Designing a nanobody against a Pseudooceanicola DNA breaking-rejoining protein

A surface that mixes exposed aromatic rings with acidic and basic side chains poses a double problem: a binder must cover the oily patches while finding partners for any polar groups it takes out of water. Such is the site on our target, a DNA breaking-rejoining protein from Pseudooceanicola nanhaiensis, or possibly one domain of it.

Target sequence: MPKPLRHILAPLCLAAAIATPAAAHQPGDLRIELDPVAGTATIESSLTGHATADYHFGGRSGQTMSADVAVIAGEGPVFFDVLPPGSDYEAMFVGRTQGRAGRMSLAESGDYTLRLYLWGDAREGGRTVGYRLRVALD

Starting nanobody, 118 residues: EVQLQESGGGLVQAGGSLRLSCAASGSTSGIYLEGWYRQAPGKQREVVAVIDYRGNTAYVDSVKGRFTISRDNAKNTVYLQMNSLKPEDTAVYYCNVELNRPGGKDEWGKGTLVTVSS

Folding the sequences together gives this model.
């Protein structure tokens, strides 16, 4: 007698119980893979509330880096900062004062960090915002 | 731990000026971003002006050319000079400091009321 084997449908309702720590972020977990011919990458993802996302890329002294971030779902704003190699928080580009697009020369070689975050009601109200980050190294 | 005290709010006629002050005390090393925010009755709190630890500033469009944010590091005080005030500027004004990085610990002041009469 074949058993109805579809008792799997009930567990999906409980998967959301893990979400919503107040300060969830994972610096150092993500690496940008630039297209080796174009020198570009596009990343689409999301952020919720006070979470941040760190994107790492290798840069060489003398390169020019550009990046921009746009909202593609929900209501922002979303910003990024650019941290030079070895920095935990001091940035060479601060999105909230310098805008959502930037172009800058890299003074040193090493691992740089693009740190993405929400601001205003999106951050304080716990909204989920979808974004598109574009990065280019020349 | 940082504590913030705003001052300088009050009643002013349209076209007038006020200067708000936000004095920070406690452990003020590591301040990354400082700013002024406002909340009018029935509205969400909005950014007015920010200054980062490098000294770059940004303003909401409705106050550009009228408001100036500045910082006196010796006094651990951030100012908001508000000129050419309009009735639409009426709100409770809050200062905020953010420590170390985006998404880091925020400290808020209790707010100071600004009322601009027509």
């Amino acid at each position: 007698m074949p058993k109805p084997l579809r008792h799997i449908l009930a567990p999906l309702c409980l998967a959301a119980a893990i979400a919503t720590p107040a300060a969830a972020h994972q610096p150092g977990d993500l690496r940008i893979e630039l297209d080796p011919v174009a020198g570009t990458a596009t990343i689409e993802s999301s952020l919720t509330g006070h979470a941040t996302a760190d994107y790492h890329f290798g840069g060489r002294s003398g390169q020019t880096m550009s990046a921009d971030v746009a909202v593609i779902a929900g209501e922002g704003p979303v910003f990024f900062d650019v941290l030079p190699p070895g920095s935990d928080y001091e940035a060479m580009f601060v999105g909230r004062t310098q805008g959502r697009a930037g172009r800058m020369s890299l003074a040193e070689s090493g691992d740089y960090t693009l740190r993405l975050y929400l601001w205003g009601d999106a951050r304080e109200g716990g909204r989920t915002v979808g974004y598109r980050l574009r990065v280019a190294l020349d | 731990e940082v504590q913030l005290q705003e001052s300088g709010g009050g009643l002013v006629q349209a076209g007038g000026s006020l200067r708000l002050s936000c004095a920070a005390s406690g452990s003020t090393s590591g301040i990354y971003l400082e700013g002024w925010y406002r909340q009018a009755p029935g509205k969400q709190r909005e950014v007015v002006a920010v200054i980062d630890y490098r000294g770059n500033t940004a303003y909401v469009d409705s106050v550009k050319g009228r408001f100036t944010i500045s910082r006196d590091n010796a006094k651990n005080t951030v100012y908001l000079q508000m000129n050419s005030l309009k009735p639409e500027d009426t709100a409770v004004y809050y200062c905020n400091v953010e420590l170390n990085r985006p998404g880091g610990k925020d400290e808020w002041g209790k707010g100071t009321l600004v009322t601009v009469s027509s």

All structures here are computer models, and every effect on binding is predicted from them rather than measured. Residues are numbered sequentially along each chain, not by an antibody scheme. Each step makes one or more swaps in the template, the best binder so far.

Problem: Compared with the template, does the Tyr53Lys version have improved predicted binding?

Solution: No, predicted binding is on a par, so the template stays. In the binder's CDR2 loop, Tyr53 rests against target Glu90 and hydrogen-bonds to the backbone of target Ala91. Lysine only grazes target Tyr89 and Glu90, and contacts elsewhere are both gained and lost. A positive charge near an acid does not guarantee a salt bridge.

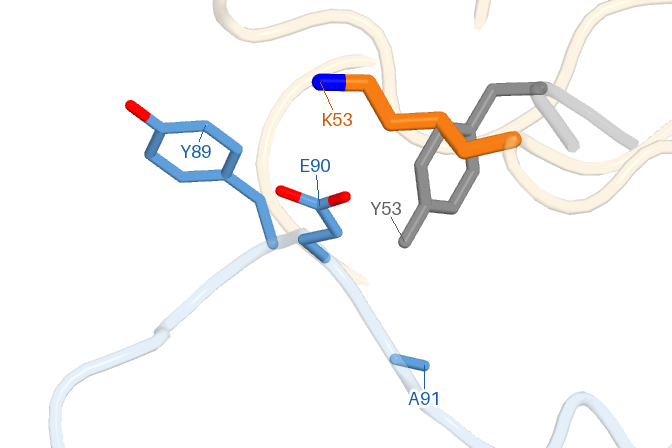
Tyr53Lys, with the old side chain in gray, the new one in orange and target Tyr89, Glu90 and Ala91 in blue. Each close-up shows one of several predicted models, with close polar atoms joined by dashes; only those that persist from model to model count as bonds in the text.

Problem: Does Tyr53Ser improve or worsen modelled binding?

Solution: It worsens it in the model. The ring that lies against target Glu90 is gone, and the binder can no longer be placed reliably. Serine is probably too short to supply the nonpolar surface that tyrosine, or even lysine's long stem, offers.

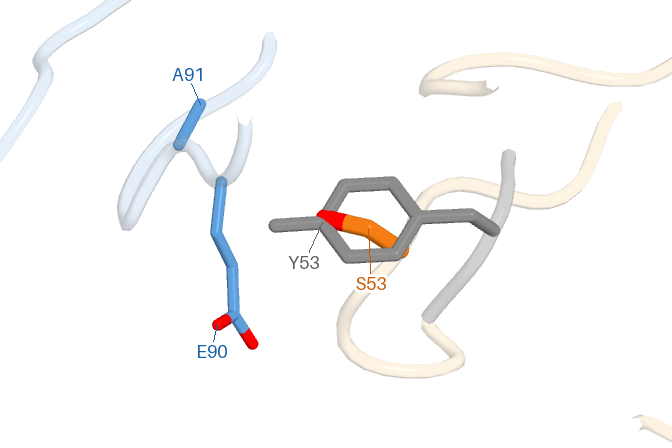
Tyr53Ser beside target Glu90 and Ala91.

Problem: Suppose we introduce Asp52Thr. What happens to predicted binding?

Solution: Predicted binding decreases sharply. Binder Asp52, also in CDR2, nestles against target Val94 and Thr97 and hydrogen-bonds to the latter. With threonine, no dependable complex emerges. Its shorter, branched side chain may be unable to reproduce the carboxylate's hydrogen bond.

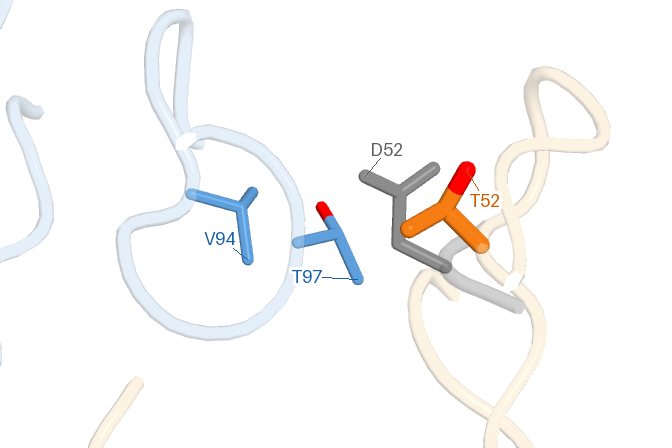
Asp52Thr with target Val94 and Thr97.

Problem: Is Asp52Ile expected to let the binder engage the target more strongly?

Solution: No, it is expected to engage far less strongly, and its placement becomes uncertain. Isoleucine might seem a good neighbour for target Val94, but its side chain cannot hydrogen-bond to target Thr97. Nonpolar contact alone appears insufficient here.

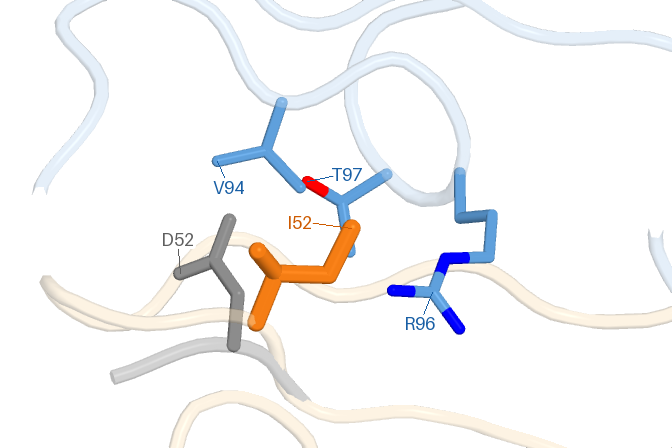
Asp52Ile with target Val94, Arg96 and Thr97.

Problem: Do Asp52Tyr, Tyr53Phe, Arg54Trp and Arg101Lys together weaken computed binding?

Solution: Yes, computed binding falls greatly, leaving no trustworthy arrangement. Three consecutive aromatic residues now fill the CDR2 stretch where Asp52 bonds to target Thr97 and Arg54 to the backbone of target Met92. Binder Arg101, in CDR3, has only faint contacts to lose. Removing Asp52 is a plausible cause, but the four effects cannot be separated.

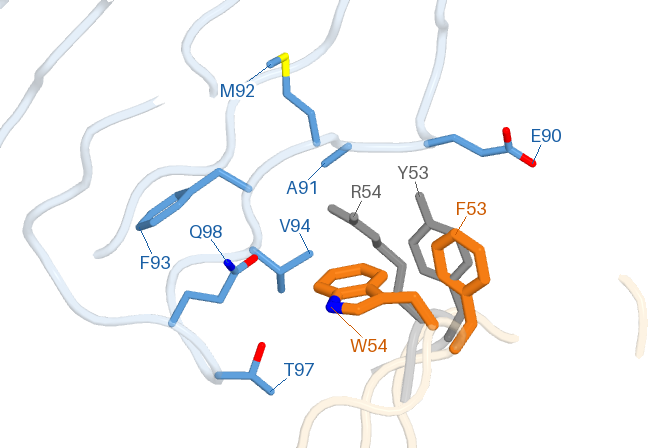
Arg54Trp and Tyr53Phe with target residues including Glu90, Ala91, Met92 and Val94.

Problem: What does Asn100Gln do to the predicted strength of the complex?

Solution: It is predicted to strengthen it greatly, and this variant becomes the template. The swap lengthens a CDR3 side chain by one methylene while keeping its amide. Both asparagine and glutamine merely brush target Tyr89, so the contacts do not explain the gain.

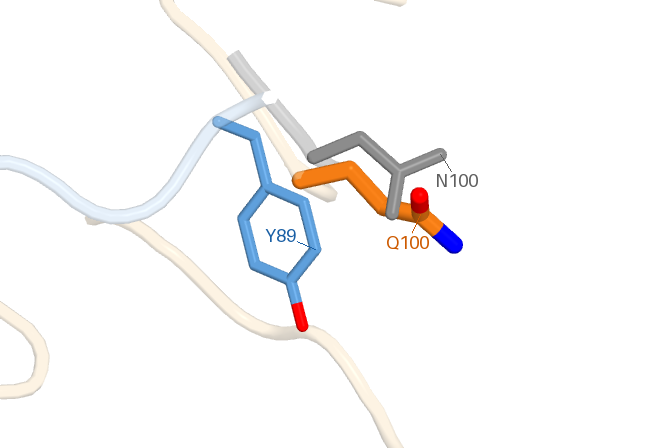
Asn100Gln beside target Tyr89.

Problem: Against this template, does the Asp52Ser version have improved predicted binding?

Solution: No, predicted binding declines steeply. Serine hydrogen-bonds to target Glu90 in place of aspartate's contacts with target Val94 and Thr97, and the binder shifts. Binder Tyr32 and Tyr37 find new partners, but Leu33 leaves target Arg96, Tyr53 loses its bond to target Ala91, and Arg54 stops leaning on target Met92. Aspartate seems to hold the binder in register.

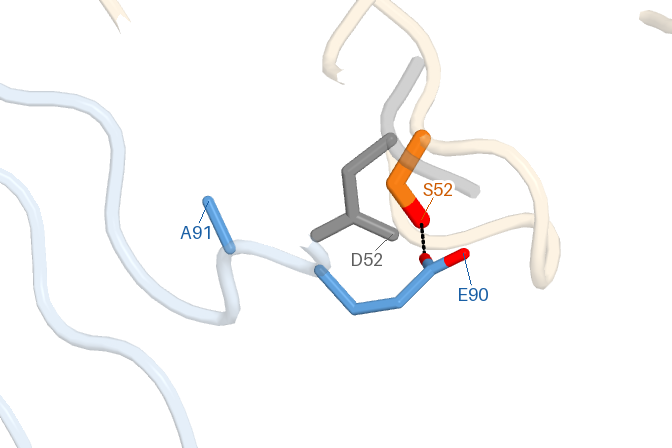
Asp52Ser with target Glu90 and Ala91.

Problem: Does Gly30Arg improve or worsen computed binding?

Solution: It worsens computed binding. Gly30, in CDR1, has no lasting target contact, whereas arginine lies against target Tyr89. The backbone of binder Ile31 also bonds to that tyrosine, among other gains, while binder Ala58 loses touch with target Thr97. These contacts do not clearly explain the decline, and added contacts need not mean a better design.

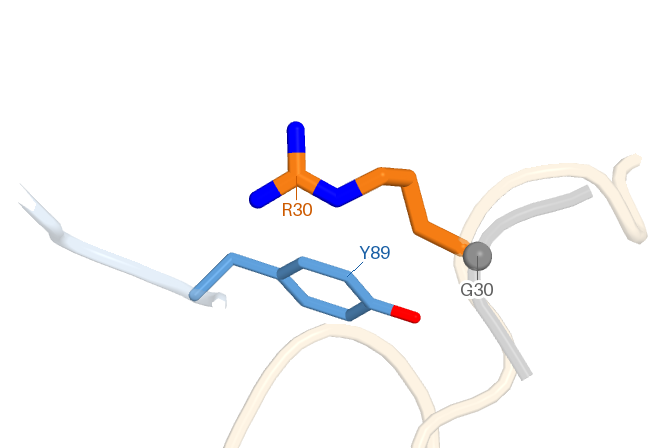
Gly30Arg beside target Tyr89.

Problem: If we introduce Tyr53Phe alone, what happens to predicted binding?

Solution: Predicted binding increases, and Phe53 joins Gln100 in the template. The ring stays against target Glu90 and trades the hydrogen bond to target Ala91 for packing against that residue. The hydroxyl's bond may not repay the cost of taking it out of water.

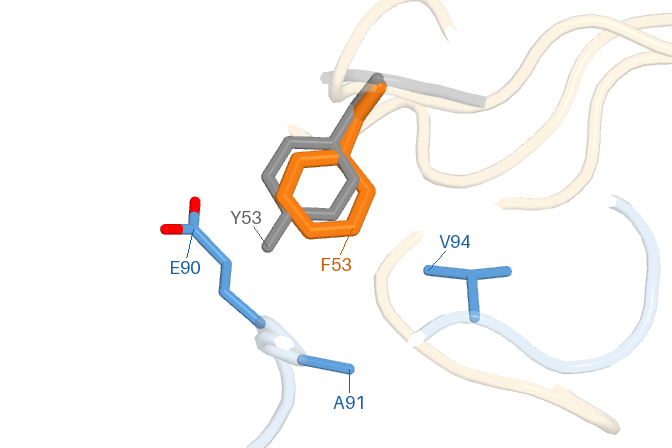
Tyr53Phe with target Glu90, Ala91 and Val94.

Problem: Will Asp52Gly, Phe53Trp, Thr57Ile and Arg101Asn let the modelled binder engage more strongly?

Solution: No, far less strongly, with no reliable fit in the model. Glycine removes the side chain that bonds to target Thr97, and tryptophan enlarges the ring beside target Glu90 and Ala91. In the template, Thr57 skims target Thr97 and Arg101 rests on target Tyr89. Losing Asp52 is again suspect, though not isolated.

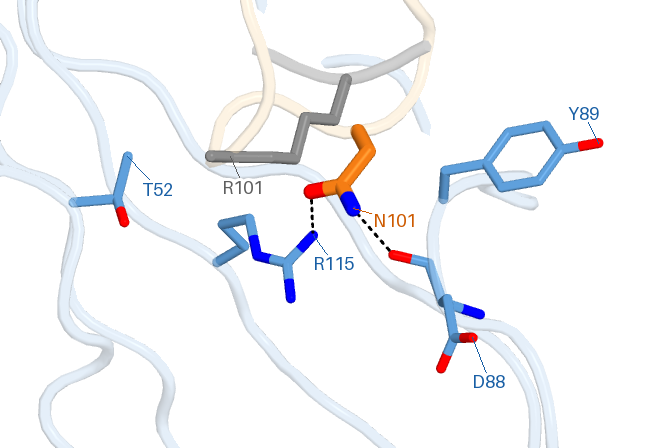
Arg101Asn with target Thr52, Asp88, Tyr89 and Arg115.

Problem: Do Tyr32Met, Val50Ile, Asp52Glu and Arg101Pro weaken predicted binding?

Solution: Yes, the predicted loss is large, and the binder's position is unresolved. Methionine cannot reproduce Tyr32's hydrogen bond to target Asp81, isoleucine adds bulk where Val50 meets target Trp119, and proline constrains CDR3. Glutamate keeps Asp52's charge but carries it farther out. Any of these could contribute.

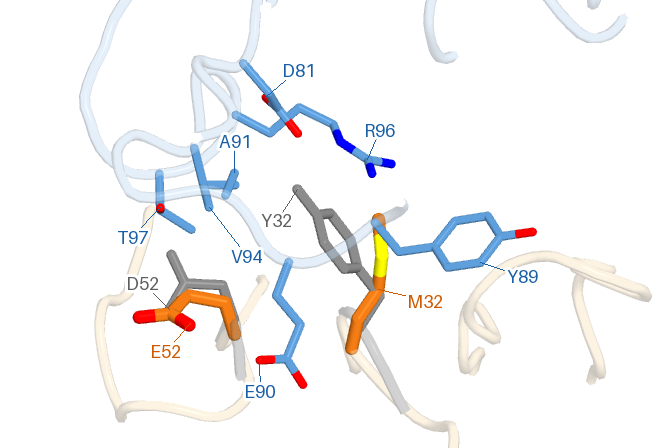
Tyr32Met and Asp52Glu with target residues including Asp81, Tyr89, Val94 and Thr97.

Problem: What do Leu33Val, Thr57Pro, Ala58Gly and Gly103Asp do to the computed strength of the complex?

Solution: They weaken the computed complex greatly, leaving its geometry in doubt. The swaps shorten Leu33, which meets target Arg96, and strip Ala58 of its methyl beside target Thr97. Proline restricts the CDR2 backbone, and aspartate replaces a flexible glycine near target Arg123. Lost packing and altered loop shape are both possible causes.

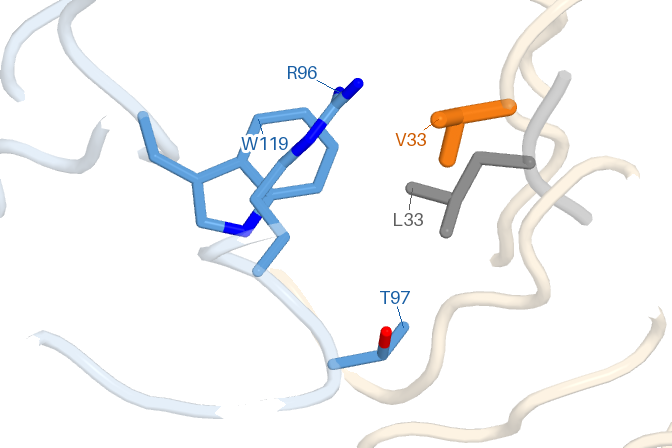
Leu33Val with target Arg96, Thr97 and Trp119.

Problem: Now that the template carries Phe53, does the Gly30Arg version have improved predicted binding?

Solution: No, predicted binding declines. This time arginine, like glycine, finds no steady partner. Binder Arg54 gains a bond to the backbone of target Ala91, but Tyr32 loses its packing against target Val94, as does Gln100 against target Tyr89. The cost may be indirect, through small loop movements.

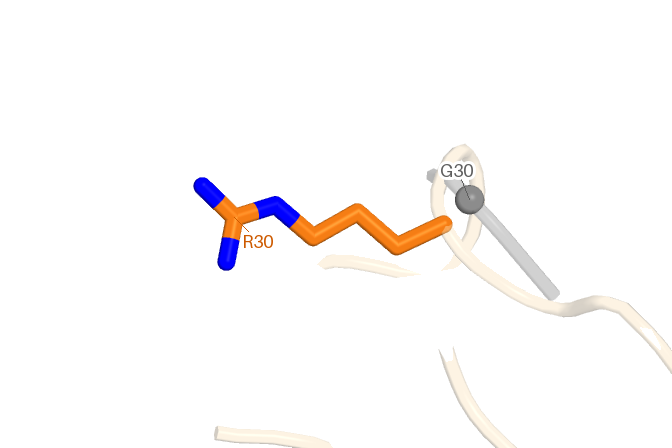
Gly30Arg, with no target residue near enough to draw.

Problem: Does Leu33Ile improve or worsen modelled binding?

Solution: It worsens modelled binding greatly. Both isomers sit against target Arg96 from CDR1, and the contact lost between binder Ala58 and target Thr97 hardly explains so large a drop. Isoleucine branches closer to the backbone, as does the valine tried earlier, and that shape may fit poorly.

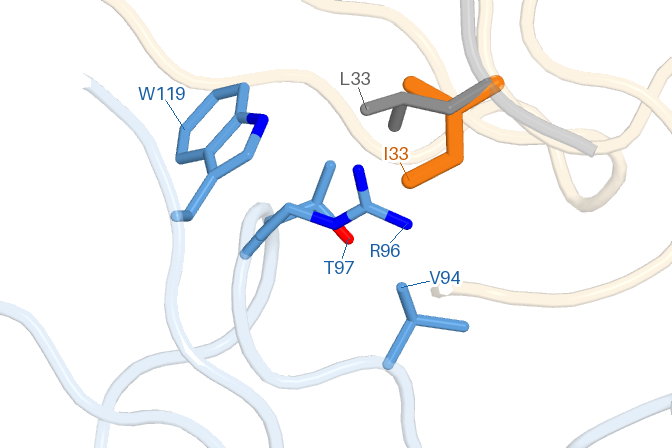
Leu33Ile with target Val94, Arg96, Thr97 and Trp119.

Problem: Suppose we introduce Phe53Gln. What happens to predicted binding?

Solution: Predicted binding decreases sharply. Phenylalanine presses against target Glu90 and Ala91, while glutamine only skirts them. Binder Tyr32 also loses target Val94, although Val50 gains contact with target Thr97. Like serine, glutamine offers less hydrocarbon than lysine or a ring, which suggests that this position favors nonpolar surface.

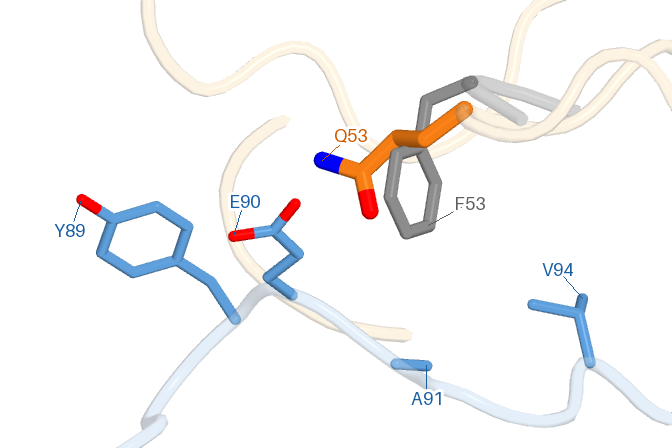
Phe53Gln with target Tyr89, Glu90, Ala91 and Val94.

Problem: Are Leu33Ile, Glu34Met, Arg54Leu and Lys105Arg expected to let the binder engage more strongly?

Solution: No, engagement is expected to be far weaker, and no convincing complex forms. In the template, Leu33 meets target Arg96 and Arg54 meets target Met92, while Glu34 and Lys105 lack stable target contacts. Leu33Ile is costly alone and could suffice, so we learn little about the other three swaps.

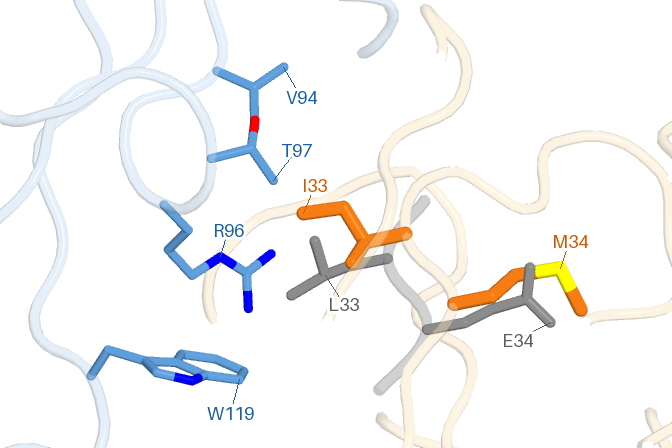
Leu33Ile and Glu34Met with target Val94, Arg96, Thr97 and Trp119.

Problem: Does Arg54Lys weaken predicted binding?

Solution: No, predicted binding looks unaffected, and the template keeps arginine. Where arginine leans on target Met92, lysine hydrogen-bonds to that residue's backbone and to target Gln98. Meanwhile, binder Asn56 loses its contact with target Gln98. Either long, basic side chain appears acceptable.

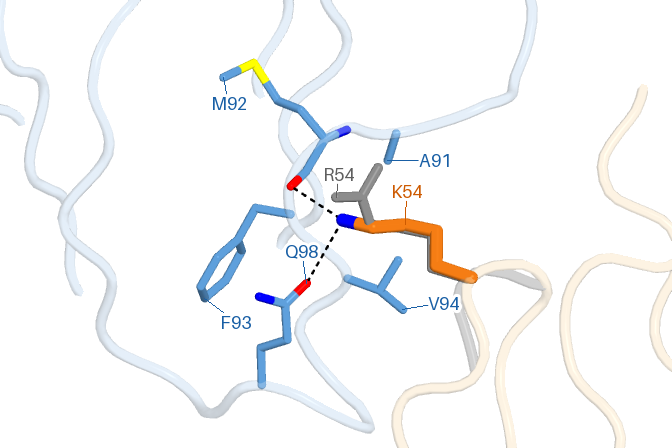
Arg54Lys with target residues including Met92, Phe93 and Gln98.

Problem: What do Gly30Arg, Arg54Lys, Leu99Phe and Asp106Glu do to the predicted strength of the complex?

Solution: They are predicted to strengthen it, and all four enter the template. Unlike glycine, Arg30 forms a salt bridge with target Asp88 and lies against target Tyr89, which also bonds to the backbone of binder Ile31. Lys54 again bonds to target Met92 and Gln98, while binder Tyr32 loses target Val94. In CDR3, neither Leu99 nor Phe99 has a steady target contact, and Glu106, like Asp106, sits near the like charge of target Glu124. The salt bridge, absent when Gly30Arg comes alone, may help, but no single swap can take the credit.

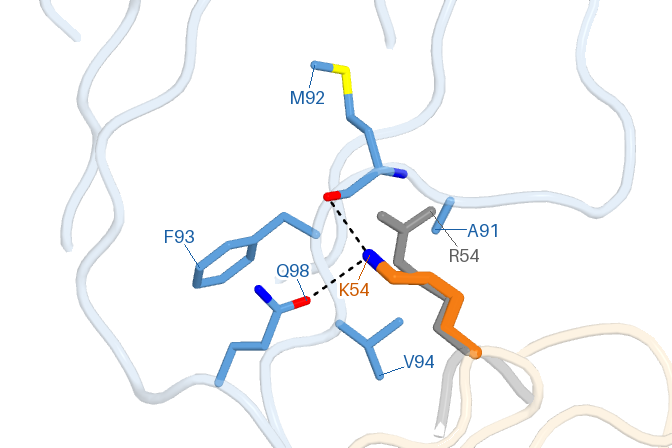
Arg54Lys with target Ala91, Met92, Phe93, Val94 and Gln98.

This template is the best design overall, carrying Gly30Arg, Tyr53Phe, Arg54Lys, Leu99Phe, Asn100Gln and Asp106Glu. Its interface is modelled with confidence, and it is predicted to bind far better than the starting nanobody.

Final sequence: EVQLQESGGGLVQAGGSLRLSCAASGSTSRIYLEGWYRQAPGKQREVVAVIDFKGNTAYVDSVKGRFTISRDNAKNTVYLQMNSLKPEDTAVYYCNVEFQRPGGKEEWGKGTLVTVSS

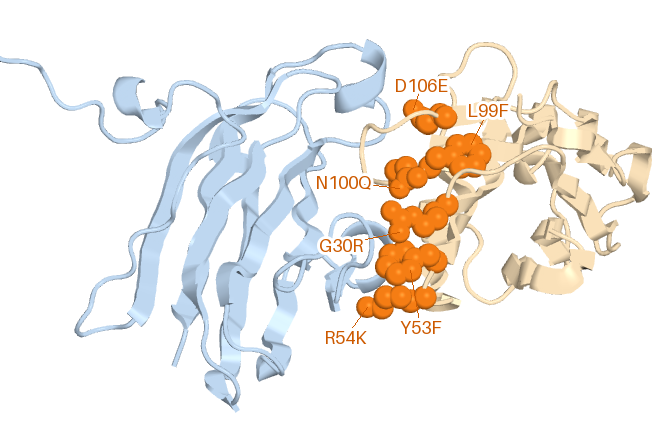
The whole final complex, with the target in pale blue, the binder in pale orange and side chains that differ from the start as orange spheres.

What does this target want from a binder? In CDR2, the predictions favor aspartate at 52 to bond with target Thr97, phenylalanine at 53 to cover target Glu90, Ala91 and Val94, and lysine or arginine at 54 beside target Met92. In CDR1, they favor leucine at 33 against target Arg96. In CDR3, they prefer glutamine to asparagine at 100, for reasons the contacts leave open.

The favored model also pairs binder Tyr32 with target Asp81, binder Tyr37 and Val47 with target Trp119, binder Pro102 with target Tyr117, and acidic binder Glu98 with target Arg96 and Arg123, though no step tests these positions singly. The predictions argue against replacing Asp52, placing serine or glutamine at 53, or putting isoleucine at 33, and they favor Arg30 only in company with Lys54, Phe99 and Glu106.